# A minibinder for a PemK-like protein, swap by swap

The target is a PemK-like protein from Pseudomonadota. Its binding site combines a largely hydrophobic strand, a loop near the N-terminus and two helices rich in lysine and arginine.

Target sequence: MVDVPSNGSVISYPYLWAWQRDKGETEGRKERPVCMVLAIAKGSQTNLILLAISGTPPRSDQTALEIPQLECRRAGIRDWKDAWITVSEFNHDVAETSFHYDPNMEVLGSFSKGFLSKIAAAFKPYLATLSAKISRID

Starting binder, 90 residues: DDDDDDEGVEDFSVEFVAEENGKYRLIIITFGDGALFKLEEKDFKDKEDVMKEYNKKNKEAMEKMEKNIKKQDKKVAKYNKYMAKKKKNQ

The predicted pose of the binder on its target:
């Protein structure tokens, strides 16, 4: 099993938005901060659930939480005036085989357990929603 | 800082039901500290049984999350008030 940071860690990752996937893109255009909300070890694989962090308000087809400045400090994005974490979609990856996850990356910071509870409550219905999942495995 | 960011904040879980190989599987993921969390799986033959257990666990999880969210909202409000006062005194 590849070492992964704790739940709620914020890392740099080439996140692929649903609208990019729908256009046929596979690489992500740039690295951005993401929250690793879940790292699920099953067998020899560690499944990652990654939520994108953006400095711009969500699109009309996205649901996001505004990130409090206190949590921006914890997450390593303290210079951002405004930040949102998108909860209506997620990237799914496998740490051991990914071309996108870097096990040697620097962790930027982490959200508090209190804010993670807020994220989890908002994200929970989307975890079970197949259209919200953007697979990075293929 | 880290002065009370996890004080009184309980571990919480997320649970969901999947159907695999003719069985109903309840999956429970408990969010704690560290790189790994506790993953629990339990198989049920009857959908009614799995949904009964799911509803019980989900209620407990939501109550913990709501308690944590209330504490977090208070902490954020206190921090914002402090930062607003600090900026006023510049």
């Amino acid at each position: 099993m590849v070492d992964v940071p704790s739940n709620g860690s914020v890392i740099s990752y080439p996140y692929l938005w649903a609208w990019q996937r729908d256009k046929g893109e596979t690489e992500g255009r740039k690295e951005r901060p993401v929250c690793m909300v879940l790292a699920i070890a099953k067998g020899s694989q560690t499944n990652l659930i990654l939520l994108a962090i953006s400095g711009t308000p969500p699109r009309s087809d996205q649901t996001a939480l505004e990130i409090p400045q206190l949590e921006c400090r914890r997450a390593g994005i303290r210079d951002w005036k405004d930040a949102w974490i998108t909860v209506s979609e997620f990237n799914h990856d496998v740490a051991e085989t990914s071309f996108h996850y870097d096990p040697n990356m620097e962790v930027l910071g982490s959200f508090s357990k209190g804010f993670l509870s807020k994220i989890a409550a908002a994200f929970k219905p989307y975890l079970a929603t197949l259209s919200a999942k953007i697979s990075r495995i293929d | 800082d880290d002065d009370d960011d996890d004080e009184g904040v309980e571990d919480f879980s997320v649970e969901f039901v999947a159907e695999e190989n003719g069985k109903y599987r309840l999956i429970i993921i408990t969010f704690g500290d560290g790189a790994l969390f506790k993953l629990e799986e339990k198989d049920f033959k009857d959908k009614e049984d799995v949904m009964k257990e799911y509803n019980k666990k989900n209620k407990e999880a939501m109550e913990k999350m709501e308690k944590n969210i209330k504490k977090q909202d208070k902490k954020v409000a206190k921090y914002n008030k402090y930062m607003a006062k600090k900026k006023k005194n510049q």

Every structure here is predicted, and every effect on binding is computed rather than measured. Each step makes one or more swaps in the parent, meaning the best binder so far. Residues belong to the binder unless marked as the target's.

## The long helix, first strand and N-terminal loop

Glu10Gly + Ala35Ser + Leu36Val + Ile69Lys is flagged for a large predicted loss of affinity, so the start remains the parent. There, Ile69 rests against target Ser117 and Lys118, Ala35 meets target Val4, and the other two positions make little or no contact. The variant cannot be placed reliably. A new lysine beside target Lys118 may be repelled, but no swap is tested alone.

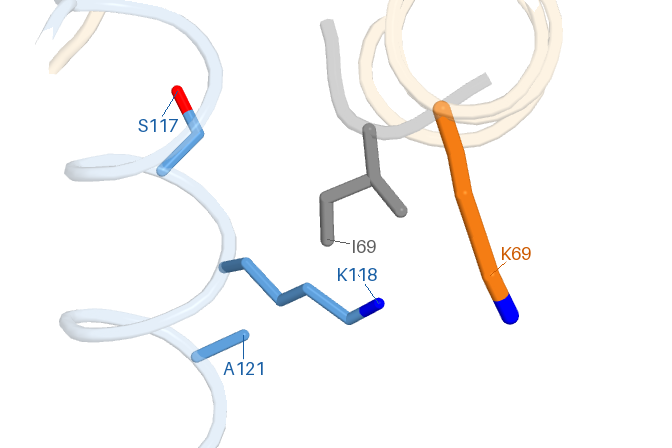
Ile69Lys laid onto the parent's pose near target Ser117, Lys118 and Ala121, with the old side chain gray, the new one orange and target residues blue. The close-ups each come from a single predicted structure, whose polar contacts are dashed; a bond that most other predictions lack is treated as absent in the text.

Under Val14Leu, predicted affinity for the target goes down sharply, and the swap is dropped. Val14, on the first strand, lies against target Lys124, while the leucine variant has no dependable pose. The contacts do not explain why one extra carbon costs this parent so much.

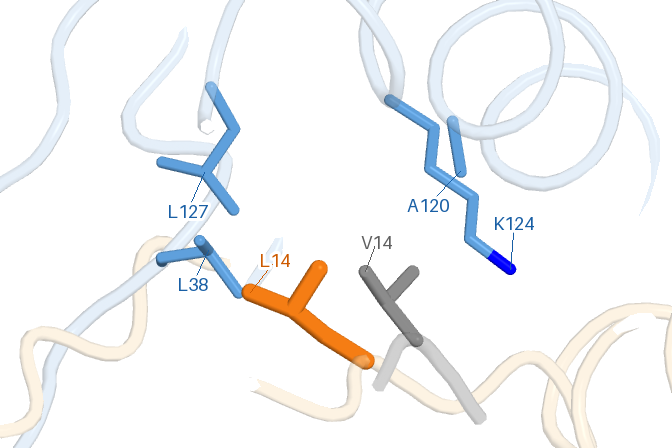
Val14Leu overlaid on the parent's pose, with target Leu38, Ala120, Lys124 and Leu127.

Under Asp6Ser, the computed affinity of this binder moves far downward, so Asp6 stays. It only grazes target Lys113, yet the variant finds no convincing placement. Losing negative charge near a basic surface may matter, though so faint a contact explains little.

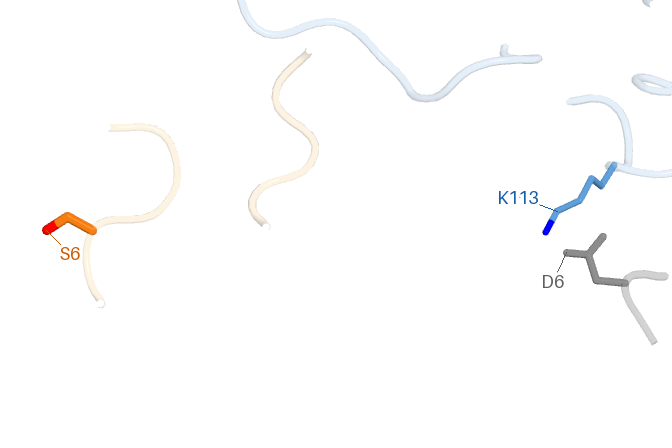
Asp6Ser overlaid on the parent's pose beside target Lys113.

## Along the target's strand and helices

In the calculations, Phe37Ala appears to boost binding, and this variant becomes the parent. Phe37 lies across target Leu38, Ala39 and Ile40, whereas Ala37 forms a backbone-to-backbone hydrogen bond with target Ala39. Elsewhere, Phe31 gains contact with target Leu116, and Asn68 loses its packing against target Ser117. Removing the ring plausibly lets the two main chains approach: a side chain can touch plenty and still be in the way.

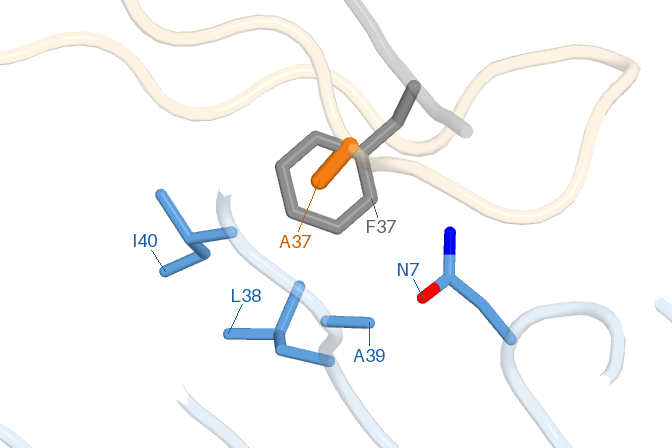
Phe37Ala with target Asn7, Leu38, Ala39 and Ile40.

The modeled complex suggests that Gln72Asn hardly changes binding, and the parent stands. From the long helix, Gln72 hydrogen-bonds to target Glu71 and Ser112 and touches target Gly114 and Phe115. The shorter amide keeps only target Ser112 and Gly114, so the other contacts seem dispensable.

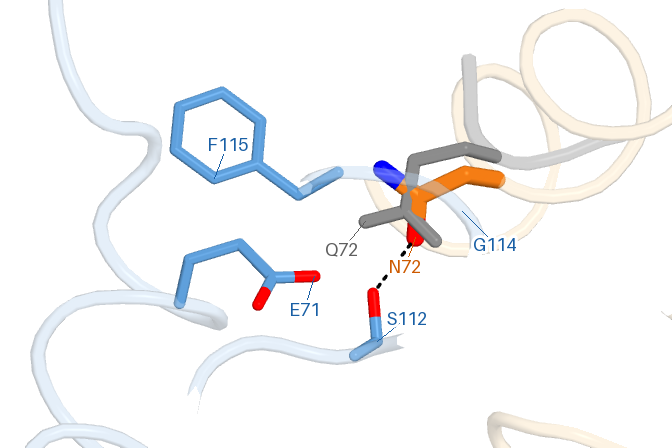
Gln72Asn with target Glu71, Ser112, Gly114 and Phe115.

Gly32Ser + Ala35Leu + Leu39Ile + Gln72Arg draws a flag for a large predicted affinity loss and is discarded. In the parent, Gly32 and Ala35 sit by the target's N-terminal loop, Leu39 meets target Ile40, and Gln72 makes its hydrogen bonds. No trustworthy pose emerges for the variant. The binder's loop may need glycine's flexibility, or arginine may suit the basic surroundings poorly.

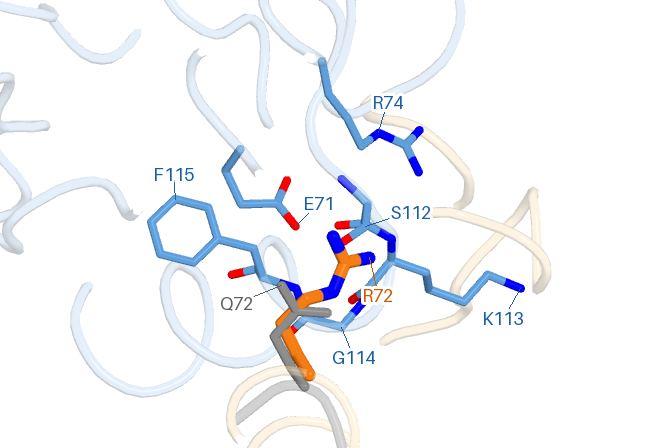
Gln72Arg laid onto the parent's pose among target Glu71, Arg74, Ser112 and Lys113.

Under Ala18Asn + Phe31Trp + Ala35Leu + Tyr82Lys, predicted affinity holds about steady, and none is kept. Like Phe31, Trp31 touches target Leu38 and Ala120, but it trades target Leu116 for target Asn7 and hydrogen-bonds to the backbone of target Val37. Position 35 shifts from target Val4 to target Ser6, while positions 18 and 82 stay off the interface. A larger ring at 31 and leucine at 35 seem tolerable, at least together.

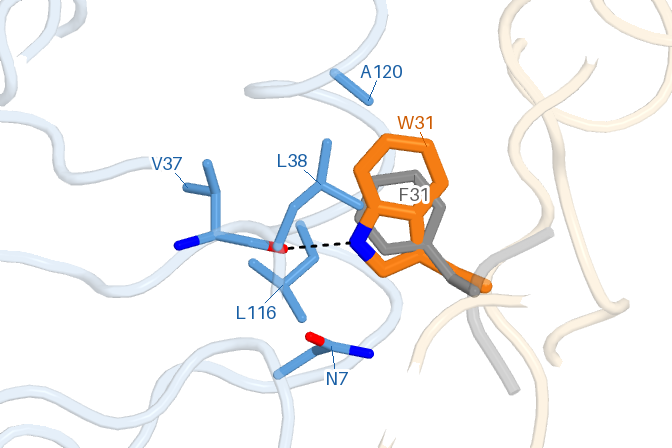
Phe31Trp with target Asn7, Val37, Leu38, Leu116 and Ala120.

## Around the target's lysines and arginines

With Asp73Thr, the binder's modeled affinity moves steeply downward, so the parent is retained. Asp73 forms a salt bridge with target Lys118, and the variant has no reliable pose. Threonine removes the charge, and its branching near the backbone also suits helices poorly. Either could contribute.

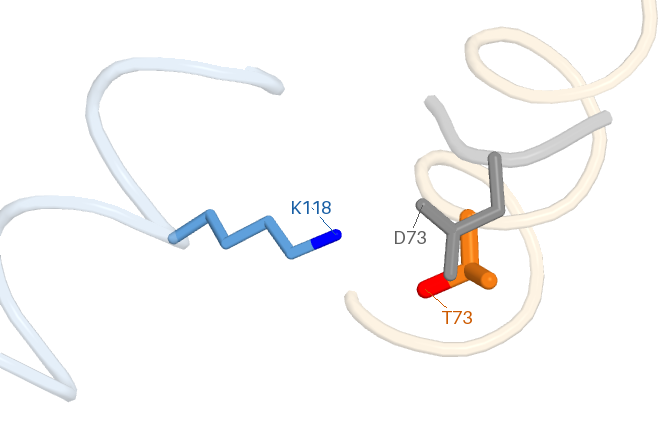
Asp73Thr laid onto the parent's pose next to target Lys118.

By prediction, Asp5Lys + Asp11Phe + Ala35Gly + Tyr54Ser appears to compromise binding severely, and the set is dropped. Lys5 loses the salt bridge to target Arg74, and Phe11 merely leans on target Lys113 where aspartate pairs with its charge. Gly35 exchanges packing on target Val4 for a backbone hydrogen bond to target Asn7, and Ser54 loses a glancing contact with target Lys124. Val9 and Phe12 also shed contacts. Poorer charge matching is a plausible cause, but it is not isolated.

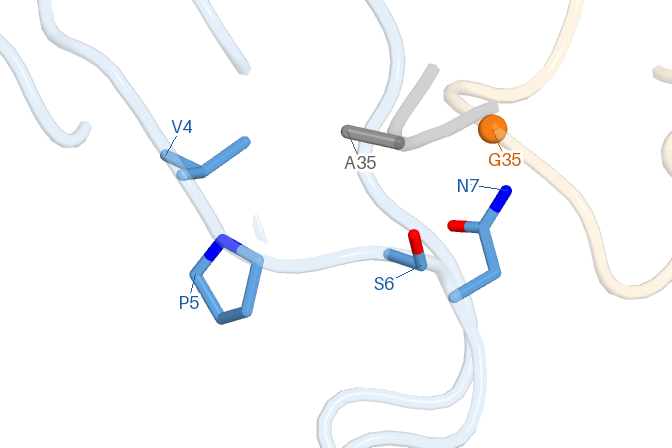
Ala35Gly with target Val4, Pro5, Ser6 and Asn7.

The modeled complex suggests that Met83Gln leaves binding much as it is, so methionine stays. Neither side chain, late in the long helix, keeps steady contact with the target.

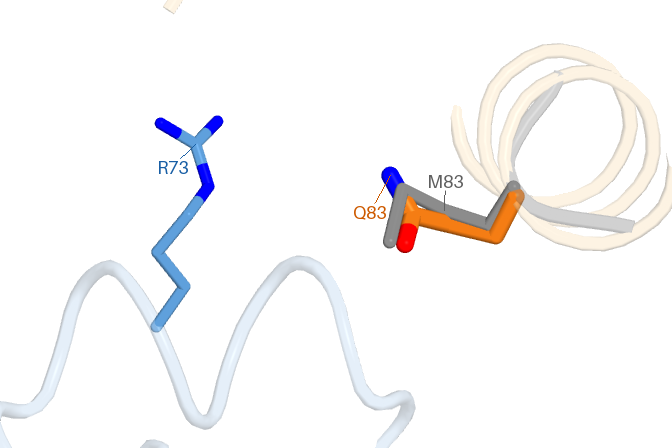
Met83Gln with target Arg73.

Met83Glu is flagged as making little predicted difference to affinity and is not adopted. Like methionine, glutamate finds no lasting partner here, which suggests that negative charge needs the proper placement to help.

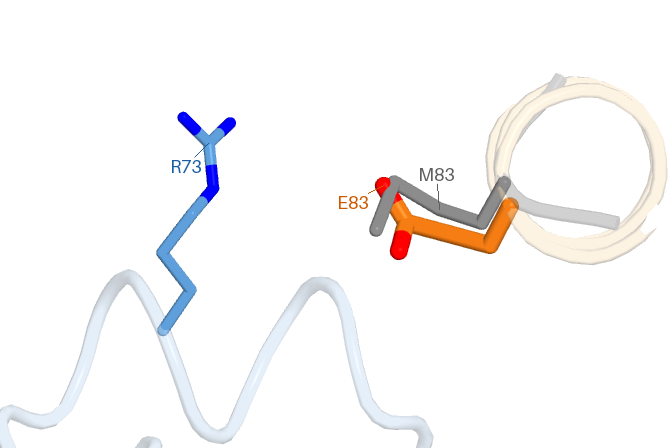
Met83Glu with target Arg73.

Under Asp5His + Glu10Lys + Ala35Leu + Val76Asp, computed affinity goes down a long way, and the parent stands. His5 gives up the salt bridge to target Arg74, Lys10 loses a faint touch on target Lys113, and Leu35 moves to target Ser6 and Asn7. Val76 rests on target Pro68, whereas Asp76 touches target Leu70 and pairs with target Arg74, but also sits near the like charge of target Glu71. That repulsion, or a less acidic N-terminal loop, may outweigh the new pairing.

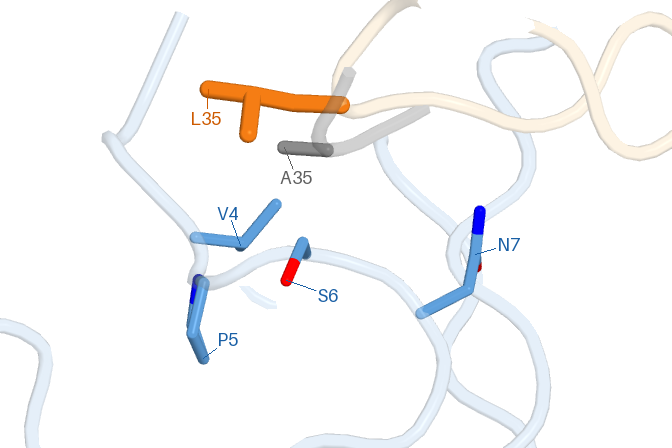
Ala35Leu with target Val4, Pro5, Ser6 and Asn7.

## Where the target's helices meet

Under Gln72Leu, the binder's predicted affinity scarcely moves, and glutamine is kept. Leucine packs against target Glu71, Gly114 and Phe115 but cannot make glutamine's hydrogen bonds, so these look optional. The salt bridge from Asp73 to target Lys118 also disappears, a warning against blaming the Asp73Thr result on that bridge alone.

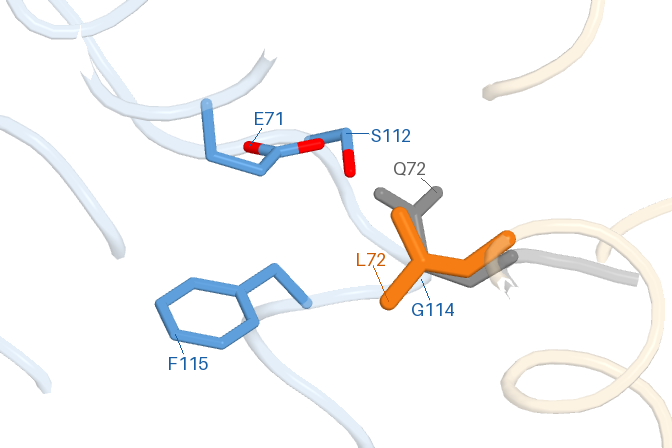
Gln72Leu with target Glu71, Ser112, Gly114 and Phe115.

In the calculations, Phe16Leu + Met62Glu + Gln72Asp + Asn89Lys appears to weaken binding and is set aside. Leu16 settles against target Leu127, which the parent's Phe16 only brushes, and positions 62 and 89 make no steady contact before or after. Asp72 still touches target Gly114 and Phe115 but now places a negative charge beside target Glu71. Since similarly sized asparagine is tolerated, repulsion is a reasonable suspect, though the other swaps may share the cost.

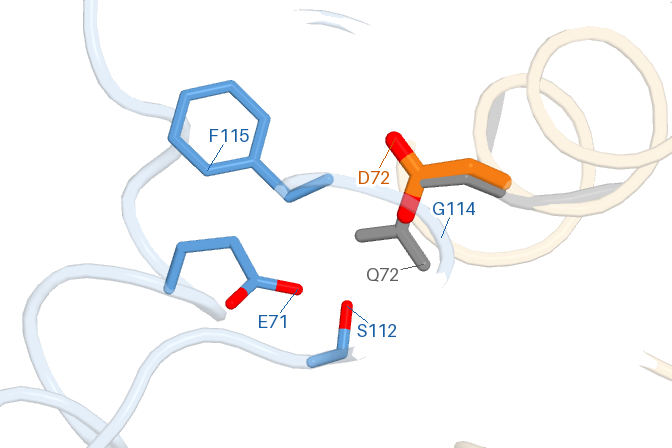
Gln72Asp with target Glu71, Ser112, Gly114 and Phe115.

## The binder's strands and their surroundings

The modeled complex suggests that Phe12Glu does not appreciably change binding, and the parent is kept. Phe12 spreads over target Lys113, Leu116, Ser117 and Ala120, while Glu12 just hydrogen-bonds to target Ser117. Val9 and Asp11 let go of target Lys113, but Glu10 gains a backbone hydrogen bond to it, and Phe16 and Ala37 add packing. These adjustments may offset the missing ring.

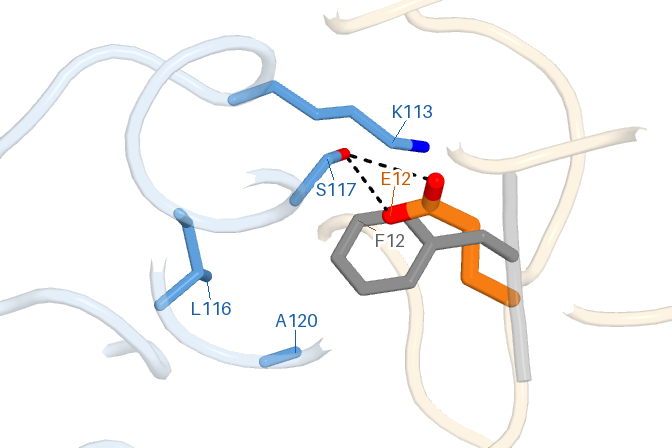
Phe12Glu with target Lys113, Leu116, Ser117 and Ala120.

Phe31Ile + Gly32His + Leu39Glu + Tyr79Glu is flagged for a large computed loss of affinity and goes no further. In the parent, Phe31 meets target Leu38, Leu116 and Ala120, Leu39 meets target Ile40, and Tyr79 covers target Gln69 and Leu70. The variant cannot be placed with confidence. Putting charges on hydrophobic contacts could be costly, as could replacing the flexible Gly32 beside target Asn7.

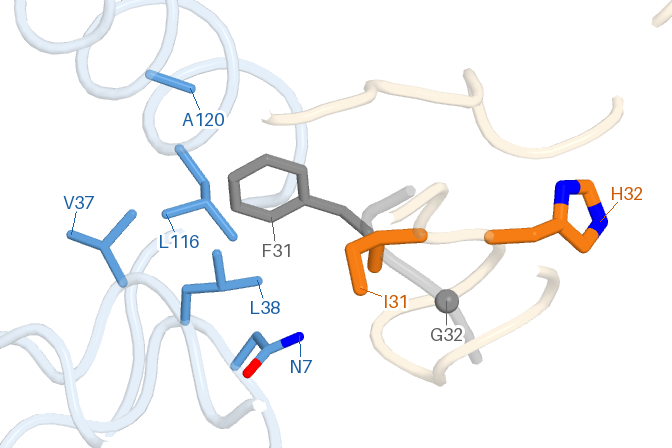
Phe31Ile + Gly32His laid onto the parent's pose, with target Asn7, Val37, Leu38, Leu116 and Ala120.

Under Val14Leu, now made in the parent carrying Ala37, predicted affinity goes up, and this variant becomes the parent. Valine touches only target Lys124, while leucine also reaches target Ala120, which Met65 relinquishes. Glu15 gains a backbone hydrogen bond to target Lys124, and Phe16 gains packing against target Lys124 and Ala128. The same swap fares far worse in the starting design, and the backgrounds differ only by Phe37Ala. Perhaps that change seats the binder so that the longer side chain fits.

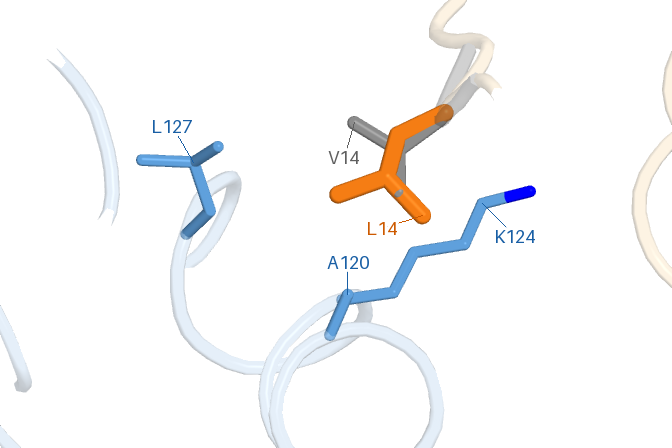
Val14Leu with target Ala120, Lys124 and Leu127.

With Asp3Phe + Glu15Trp + Leu39Trp + Gln72Ser, the binder's modeled affinity moves upward, and all four swaps are kept. Phe3 reaches target Leu70, where Asp3 has no steady partner. Trp15 gives up the salt bridge to target Lys124 but keeps the backbone hydrogen bond. Trp39 extends leucine's contact with target Ile40 to target Lys42, and Ser72 retains only target Gly114. Asp5 releases target Arg74 as Asp4 engages target Arg73 and Arg74. The added aromatic packing may drive the gain, but no single swap can take the credit.

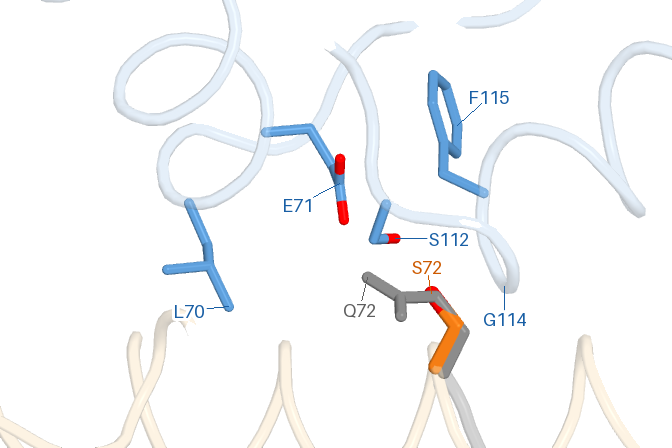
Gln72Ser with target Leu70, Glu71, Ser112, Gly114 and Phe115.

## The whole interface

The best design carries Asp3Phe + Val14Leu + Glu15Trp + Phe37Ala + Leu39Trp + Gln72Ser and is predicted to bind far better than the start, with a confidently modeled interface.

Final sequence: DDFDDDEGVEDFSLWFVAEENGKYRLIIITFGDGALAKWEEKDFKDKEDVMKEYNKKNKEAMEKMEKNIKKSDKKVAKYNKYMAKKKKNQ

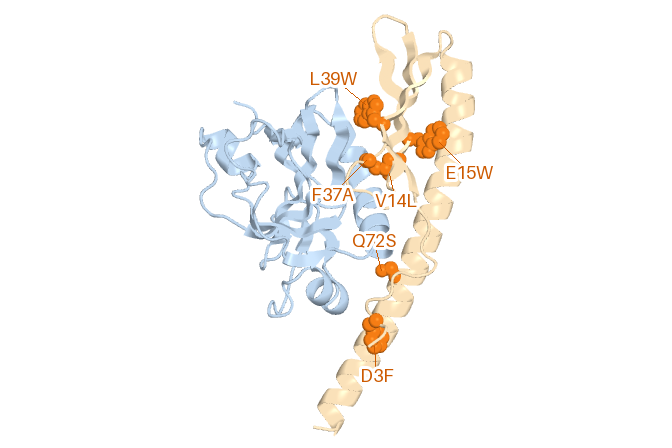
The whole final complex, with the target pale blue, the binder pale orange and side chains that differ from the start as orange spheres.

Along the target's strand, the predictions favor a small residue at 37, whose backbone can pair with target Ala39. With that alanine in place, they favor leucine at 14 against target Ala120 and Lys124. These are the gains traced to single swaps. Aromatic residues at 31 and 39 cover target Leu38 and Ile40, although Trp39, like Phe3, is supported only as part of a group.

Facing the target's basic helices, the models favor keeping aspartate at 6 and 73, with further salt bridges coming from Asp1, Asp4, Asp11 and Asp33. Met65, Ile69, Val76 and Tyr79 give the long helix its hydrophobic face. There is more freedom at 83, at 12, which accepts glutamate, and at 72, which accepts several uncharged side chains.

The predictions argue against phenylalanine at 37. Less certainly, because the evidence comes from grouped swaps, they also disfavor lysines in the acidic N-terminal loop, replacing Gly32, and putting charges at 39, 69, 72, 76 or 79.